Engineer: The target is the sigma-54 modulation protein from Alphaproteobacteria: MKMTDLRVRVTGRNLDVGETMRTKITEDLNRGIARYSSSRDGDAVVTLSKERHLYIVEILLHLDSKVSLEVKADAAEPHAAFAQALEKIEKRVRRTKRKLTDHHNSEKEKGLAAD

The starting nanobody, numbered sequentially along its chain, is: QVQLVESGGGVVQAGGSLRLSCAASGSISEILRMAWYRQAPGNVRRLVAAIFGIGNGTNYEDSVRGRFTISRDNAENTVSLQMNSLKPEDTAIYYCNVKTLSEGTNQHYDSWGQGTQVTVSS

The two are predicted to dock like this:
């Protein structure tokens, strides 16, 4: 399964990210976000870093003009840090999309009463 | 490796307007996101507005939505914050924050400006 329009870039901060990890991150992010995408122009930058014994993962996500979000998570292992960051960004995308859909539909139904 | 030059702060009466500006320079292959944060005395630094490098997507703190506008100049790597209908609670030190990828190494950098004071009198 793939989301054809989400470009995912994986980069490191003082850390080399191997090809297996890049592929896994790309696949998981596309799978996790595809259900919420309404745009072919989505872009994500995933940054991995290591501070002492913790891996830190940051996701900068742009799905469309109204959904641009960032999250950060950390864990003792890089896959765990990414899993936590992915869960956070999925929750925020769901919440943001729900708010935009509810607000938009309400304004259309009310017409001139909308502020 | 990335230098930020902030300007535009000052003292203004409630209801007034100010425009903050921040120019980024140095070893930059891509700007990922530009943002303004603010910190009032005794409080933590909080996000005010952000603009993303791809698509120019924006995000605003609820208390400033509709009053503040973040924008960027791609040619000059400059981010601005137009602040209208200012209120005394907007009084704070405003900080520019820029996330970049470096040239050559493609490393992620998170850079902060020195801060500029905005004071809104009643």
């Amino acid at each position: 399964m793939k989301m054809t329009d989400l470009r995912v870039r994986v980069t490191g901060r003082n850390l080399d990210v191997g090809e297996t990890m890049r592929t896994k991150i790309t696949e998981d992010l596309n799978r996790g976000i595809a259900r919420y995408s309404s745009s072919r122009d989505g872009d994500a930058v995933v940054t991995l870093s290591k501070e002492r014994h913790l891996y830190i993962v940051e996701i900068l996500l742009h799905l469309d003009s109204k959904v641009s979000l960032e999250v950060k998570a950390d864990a003792a292992e890089p896959h765990a840090a990414f899993a936590q960051a992915l869960e956070k960004i999925e929750k925020r995308v769901r919440r943001t999309k729900r708010k935009l859909t509810d607000h938009h539909n309400s304004e259309k139904e009310k017409g001139l009463a909308a502020d | 490796q990335v230098q930020l030059v902030e300007s535009g702060g000052g003292v203004v009466q409630a209801g007034g307007s100010l425009r903050l500006s921040c120019a980024a320079s140095g070893s930059i292959s891509e700007i990922l996101r530009m943002a303004w944060y603010r910190q009032a005395p005794g409080n933590v630094r909080r996000l005010v507005a952000a603009i993303f490098g791809i698509g120019n997507g924006t995000n605003y703190e609820d208390s400033v939505r509709g009053r503040f506008t973040i924008s960027r100049d791609n040619a000059e790597n400059t981010v601005s914050l137009q602040m209208n209908s200012l209120k005394p609670e907007d009084t704070a030190i405003y900080y520019c924050n820029v996330k970049t990828l470096s040239e050559g190494t493609n490393q992620h950098y998170d850079s902060w400006g020195q801060g500029t004071q905005v004071t809104v009198s009643s």

How does it sit?

Analyst: All structures and outcomes here are computed, not measured, and real binding may differ. The nanobody lies across the target's strands. Its Leu32 and Phe52 meet target Leu60, while its Glu30, Arg33 and Lys99 pair with target Arg9, Glu70 and Glu58, respectively. CDR3 runs along target Thr11 through Arg13.

Engineer: On the binder, what about Leu32 to Ile, Phe52 to Leu, Thr58 to Val and Lys99 to Leu?

Analyst: All but the peripheral Thr58 touch target Leu60. The modelled interface deteriorates sharply, leaving no reliable pose and no identifiable culprit.

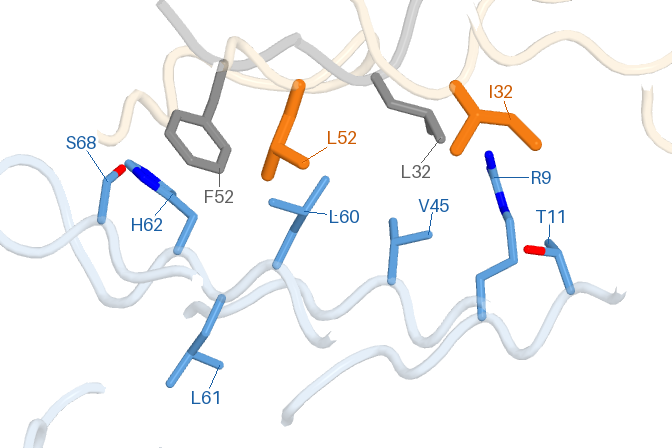
Phe52 to Leu and Leu32 to Ile near target Val45 and Leu60, with old side chains gray, new ones orange and target residues blue. In every panel, a dashed line is a polar contact in that particular model; the text goes by what most predictions agree on, which may be fewer bonds.

Engineer: And Phe52 to Leu alone?

Analyst: The ring rests against target Leu60, Ser68 and Leu69. This variant is predicted to bind better and becomes the incumbent. Leucine contacts target Leu60 and His62, and CDR3 gains hydrogen bonds, though some packing elsewhere is lost. The smaller hydrophobic group may let the binder settle differently.

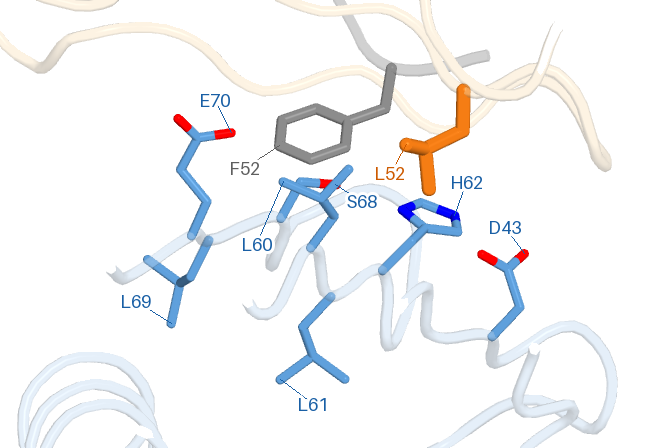
Phe52 to Leu beside target Leu60, His62 and Ser68.

Engineer: What does Thr105 to Ser do?

Analyst: Thr105 has no consistent contact with the target. The replacement is predicted to weaken binding greatly, and placement becomes uncertain. The contacts don't explain why.

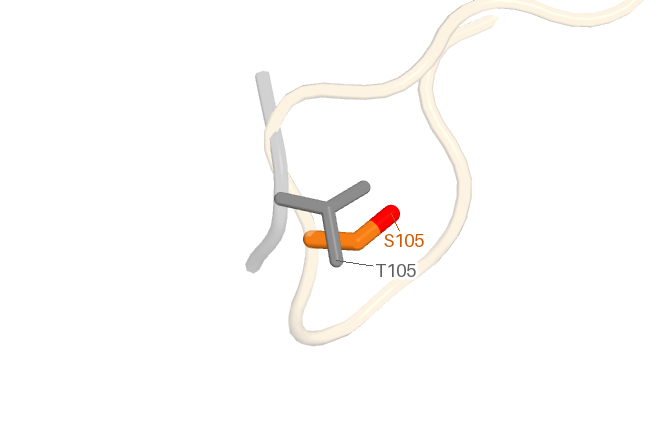
Thr105 to Ser, with no target residue near enough to draw.

Engineer: How about Leu52 to Phe, Ile54 to Arg, Ser102 to Asp and His108 to Gln?

Analyst: Leu52 touches target Leu60 and His62, Ile54 meets target Arg9 and Asp43, and His108 lies against target Thr11 through Arg13 and Thr47. Ser102 has no steady partner. The modelled interface improves greatly, and all four carry forward. Arg54 forms a salt bridge with target Asp43, Gln108 hydrogen-bonds to target Gly12 and Arg13, Phe52 regains its original contacts, and Asp102 stays free. The new charge pair plausibly helps, but its contribution isn't isolated.

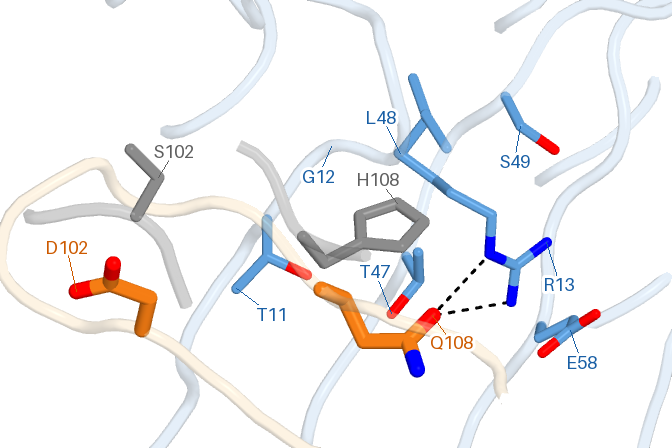
His108 to Gln and Ser102 to Asp, with target Gly12, Arg13 and Thr47.

Engineer: Asn59 to Ile, Asn106 to Asp, Gln107 to Thr and Asp110 to Tyr?

Analyst: The three amides hydrogen-bond to the target's backbone, at Ser68, Val10, and Asn14 and Leu15, while Asp110 pairs with target Arg13. This variant is far inferior by the score and has no dependable pose. Disturbing so many polar links together may be responsible.

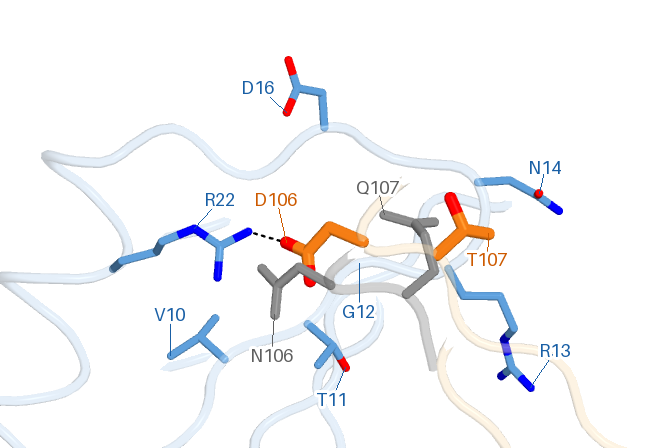
Asn106 to Asp and Gln107 to Thr along target Val10 through Asn14.

Engineer: What happens with Gln108 to Lys?

Analyst: Gln108 bonds to target Gly12 and Arg13 and leans on target Thr47. Lysine is predicted to diminish binding severely. No clear pose emerges, though a positive charge beside that arginine is plausibly unfavorable.

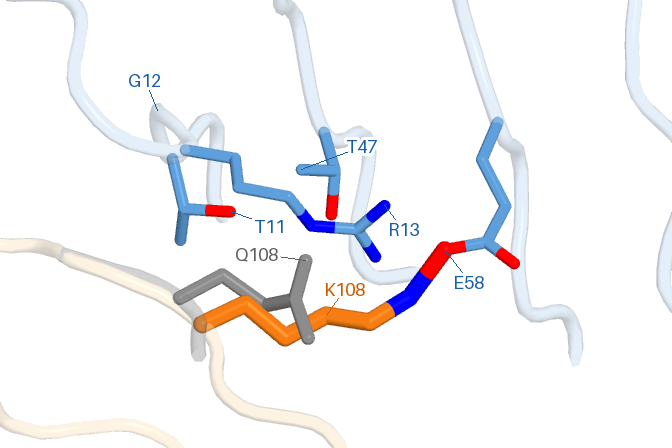
Gln108 to Lys near target Arg13 and Thr47.

Engineer: And Lys99 to Met?

Analyst: Lys99 pairs with target Glu58 and touches target Leu60, close to the target's like-charged Arg13. The variant is predicted to bind worse. Methionine only grazes Glu58 and Leu60, so here the lost salt bridge may outweigh any relief from repulsion.

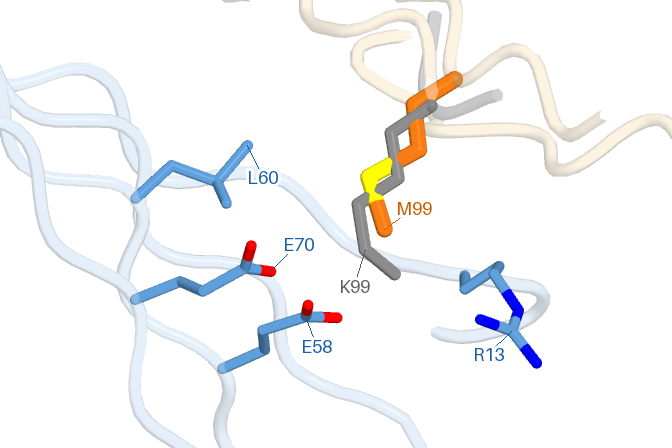
Lys99 to Met among target Arg13, Glu58 and Leu60.

Engineer: Take Glu30 to Asp, Arg54 to Asp, Lys99 to Val and Glu103 to Tyr.

Analyst: Both glutamates pair with target Arg9, Arg54 with target Asp43, and Lys99 with target Glu58. The modelled interface deteriorates badly, with no trustworthy placement. Disrupted charge pairing is a likely cause, including an acid introduced near Asp43.

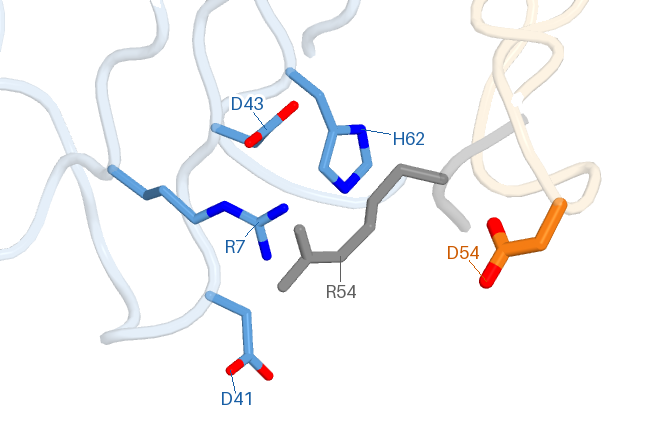
Arg54 to Asp, laid onto the incumbent's pose, near target Asp41, Asp43 and His62.

Engineer: What of Glu30 to Gln, Arg33 to Tyr, Phe52 to Leu and Gln107 to Glu?

Analyst: In order, they contact the target's Arg9, Glu70, Leu60 patch, and backbone at Asn14 and Leu15. The set is predicted to weaken binding greatly, and the pose is unresolved. Since Leu52 helps in an earlier setting, suspicion falls more on the polar replacements.

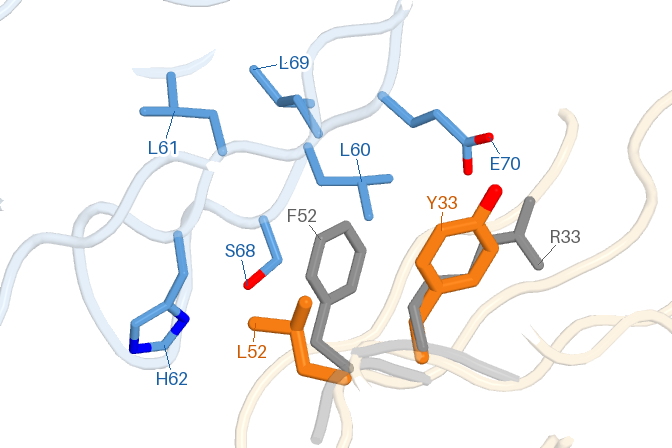
Phe52 to Leu and Arg33 to Tyr, laid onto the incumbent's pose, near target Leu60 and Glu70.

Engineer: Phe52 to Ile, Gly55 to Arg, Gly57 to Phe and Asp110 to Tyr?

Analyst: Phe52 covers target Leu60, the glycines skim target His62, Ser65 and Ser68, and Asp110 pairs with target Arg13. By the score this is far inferior, without a convincing pose. Bulk in place of glycine could distort CDR2, and the salt bridge is forfeited too.

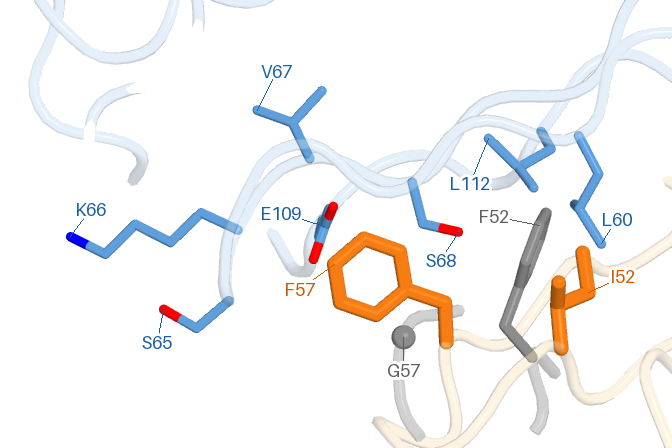
Phe52 to Ile and Gly57 to Phe near target Leu60, Ser65 and Ser68.

Engineer: How does Gln108 to Asp fare?

Analyst: Glutamine hydrogen-bonds to target Arg13 and sits against target Thr47. The variant is predicted to bind much worse. Aspartate gains a salt bridge with Arg13 and hydrogen bonds to target Thr11 and Thr47, but binder Leu32 and Phe52 lose some packing, and binder Glu103 parts from target Arg9. Those losses, or the cost of stripping water from a charge, may outweigh the local gains.

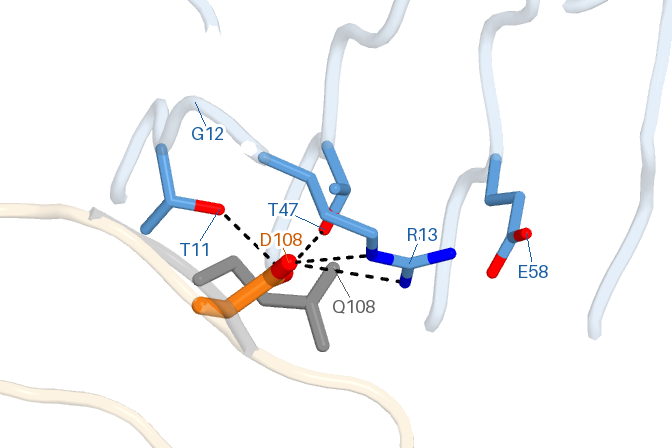
Gln108 to Asp beside target Thr11, Arg13 and Thr47.

Engineer: Consider Arg33 to Pro, Phe52 to Tyr, Gly57 to Pro and Asn59 to Gly.

Analyst: Arg33 pairs with target Glu70, Phe52 covers target Leu60, and Asn59 bonds to the backbone of target Ser68, which Gly57 brushes. The modelled interface deteriorates drastically. No pose is reliable, perhaps because the prolines constrain the loops while polar links disappear.

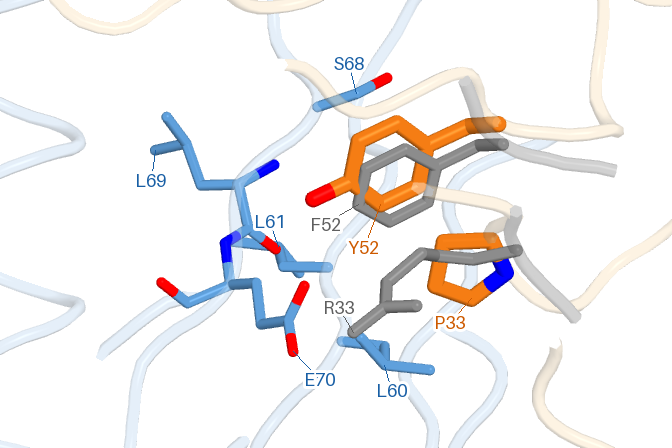
Phe52 to Tyr and Arg33 to Pro, laid onto the incumbent's pose, near target Leu60 and Glu70.

Engineer: Gly57 to Lys, Thr58 to Ile, Gln107 to Thr and Asp110 to Ser?

Analyst: The first two lightly touch target Ser68, while Gln107 and Asp110 hold the target's Arg13 to Leu15 loop. These replacements are predicted to diminish binding heavily, leaving placement unclear. Losing the hold on that loop may be the reason.

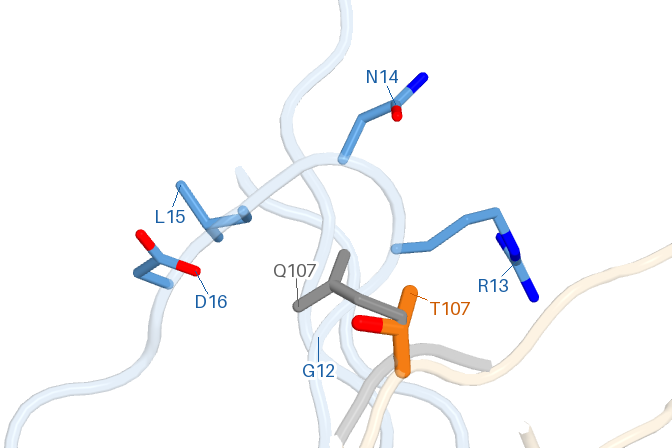
Gln107 to Thr, laid onto the incumbent's pose, near target Asn14 and Leu15.

Engineer: What about Arg33 to Lys, Arg54 to Ile, Lys99 to Met and Gln108 to Val?

Analyst: Their polar partners on the target are Glu70, Asp43, Glu58 and Arg13, respectively. Predicted binding is essentially unchanged, so the incumbent stays. Lys33 keeps the salt bridge, Ile54 meets target Asp43 and His62, and Met99 touches target Leu60. Val108 retains the backbone bond to target Gly12 and contact with target Thr47. Nonpolar packing may offset the lost polar links.

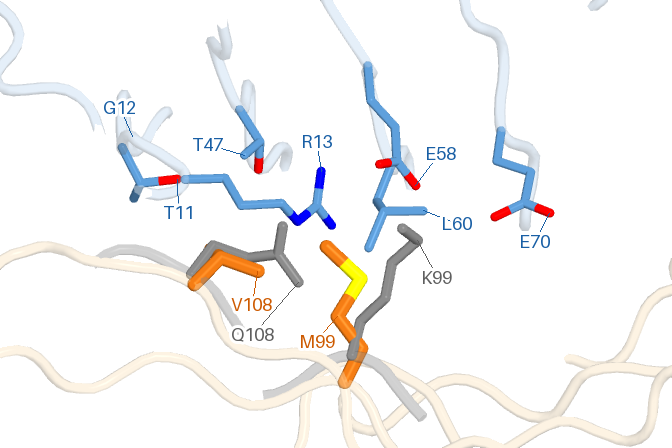
Gln108 to Val and Lys99 to Met with target Gly12, Thr47 and Leu60.

Engineer: And Arg54 to Ile, Lys99 to Met, Thr105 to Ser and Gln108 to Val?

Analyst: Thr105 has no regular partner, and the others engage target Asp43, Glu58 and Arg13. The score is about level, and nothing carries forward. Ile54 and Val108 sit as in the previous variant, Met99 makes only glancing contact, and Ser105 stays free. Serine's earlier penalty apparently depends on the surrounding sequence.

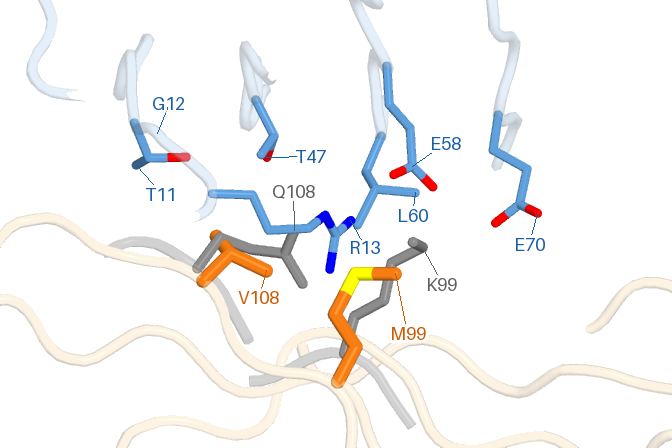
Gln108 to Val and Lys99 to Met near target Arg13, Thr47 and Glu58.

Engineer: What follows from Gln107 to Asn?

Analyst: Gln107 hydrogen-bonds to the backbone of target Asn14 and Leu15. Asparagine is predicted to weaken binding dramatically, with no settled pose. It offers the same amide on a side chain one carbon shorter, which suggests that reach matters.

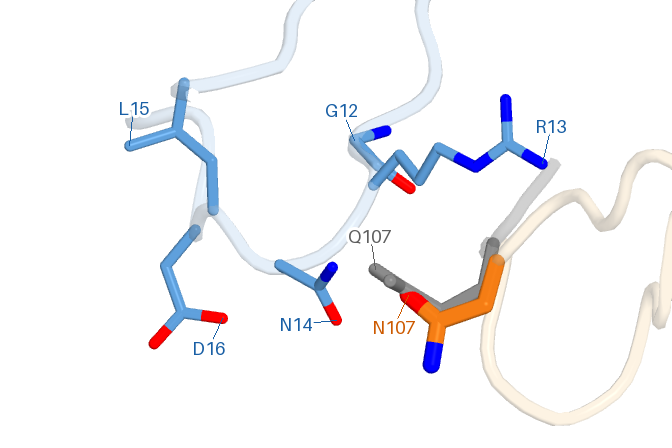
Gln107 to Asn beside target Asn14 and Leu15.

Engineer: Phe52 to Leu, Lys99 to Met, Leu101 to Tyr and Gln108 to Val?

Analyst: Phe52 and Lys99 share target Leu60, Leu101 lies on target Arg9 and Thr11, and Gln108 bonds to target Arg13. The combination is predicted to boost binding and becomes the incumbent. Leu52 adds contact with target Glu70, Met99 rests on Leu60, Tyr101 keeps its predecessor's partners, and Val108 fits against target Thr11 and Thr47. Better packing across the strands is plausible, though no single replacement can take the credit.

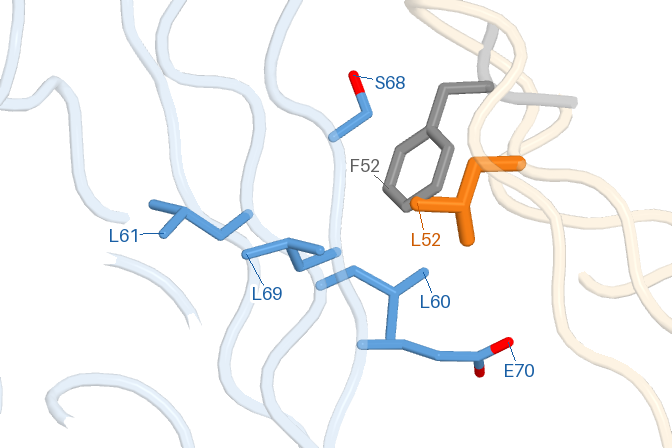
Phe52 to Leu against target Leu60, Ser68, Leu69 and Glu70.

Engineer: How about Glu30 to Asp, Arg54 to Thr, Gly55 to Gln and Met99 to Asp?

Analyst: Glu30 pairs with target Arg9, and Arg54 engages target Asp41, Asp43, His62 and Ser68. Gly55 skims the latter two, and Met99 touches target Leu60. The modelled interface deteriorates. Asp30 keeps its pairing and Gln55 meets His62, but Thr54 has no lasting contact. Asp99 pairs with target Arg13 while approaching target Glu58. That repulsion and the lost arginine contacts may both contribute.

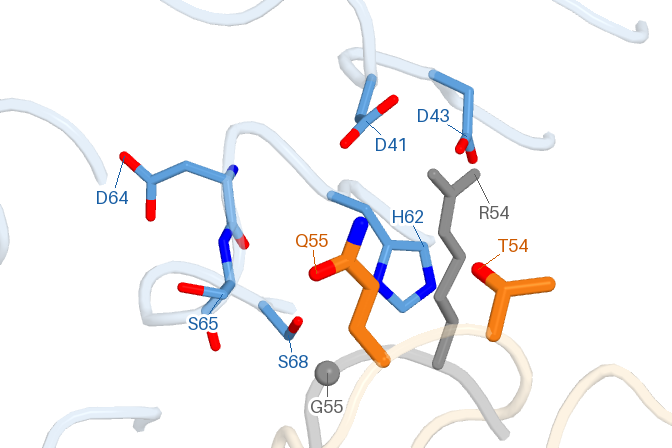
Arg54 to Thr and Gly55 to Gln near target Asp41, Asp43 and His62.

Engineer: And Leu52 to Phe, Arg54 to Ile, Tyr101 to Leu and Val108 to Gln?

Analyst: Leu52 covers the target's Leu60 patch, Arg54 pairs with target Asp43, and Tyr101 and Val108 share target Thr11. This variant is inferior by the score. Phe52 misses target Glu70, Ile54 offers only packing, Leu101 keeps the same partners, and Gln108 trades Thr11 contact for a bond to target Arg13. Several small losses may add up.

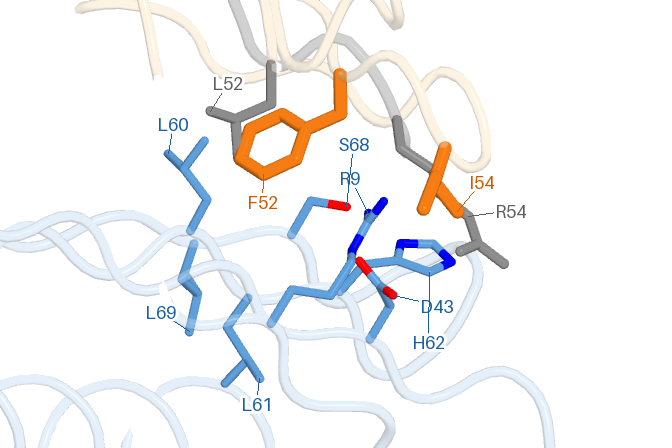
Leu52 to Phe and Arg54 to Ile near target Asp43, Leu60 and His62.

Engineer: Which design is best overall?

Analyst: The incumbent, which is predicted to bind far better than the start. It differs by Leu52, Arg54, Met99, Tyr101, Asp102 and Val108, and its modelled interface is confident.

Its sequence is: QVQLVESGGGVVQAGGSLRLSCAASGSISEILRMAWYRQAPGNVRRLVAAILGRGNGTNYEDSVRGRFTISRDNAENTVSLQMNSLKPEDTAIYYCNVMTYDEGTNQVYDSWGQGTQVTVSS

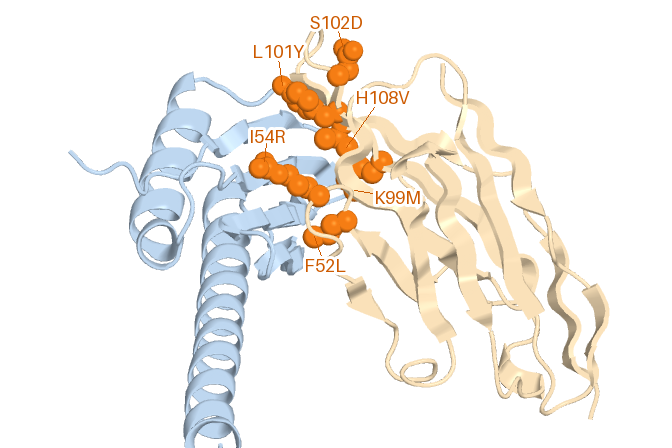
The final complex, with the target pale blue, the binder pale orange and side chains that differ from the start as orange spheres.

Engineer: What does this target want from a binder?

Analyst: The predictions favor hydrophobic packing on its strands, surrounded by matched polar groups. Binder Leu52 and Met99 cover target Leu60, binder Leu32 meets target Val45, and binder Tyr101 and Val108 lie over target Thr11. Context matters, since Phe52 also serves, and Met99 is unfavorable alone but accepted in combinations containing Val108.

Around that core, they favor binder acids at 30 and 110 for target Arg9 and Arg13, and bases at 33 and 54 for target Glu70 and Asp43, although Ile54 is tolerated in some combinations. The amides of binder Asn106 and Gln107 hold the target's backbone.

Single replacements argue against shortening binder Gln107 or putting either charge at 108. Less certainly, because the replacements come in groups, the predictions discourage removing several salt bridges together or putting bulky residues or proline in place of the CDR2 glycines.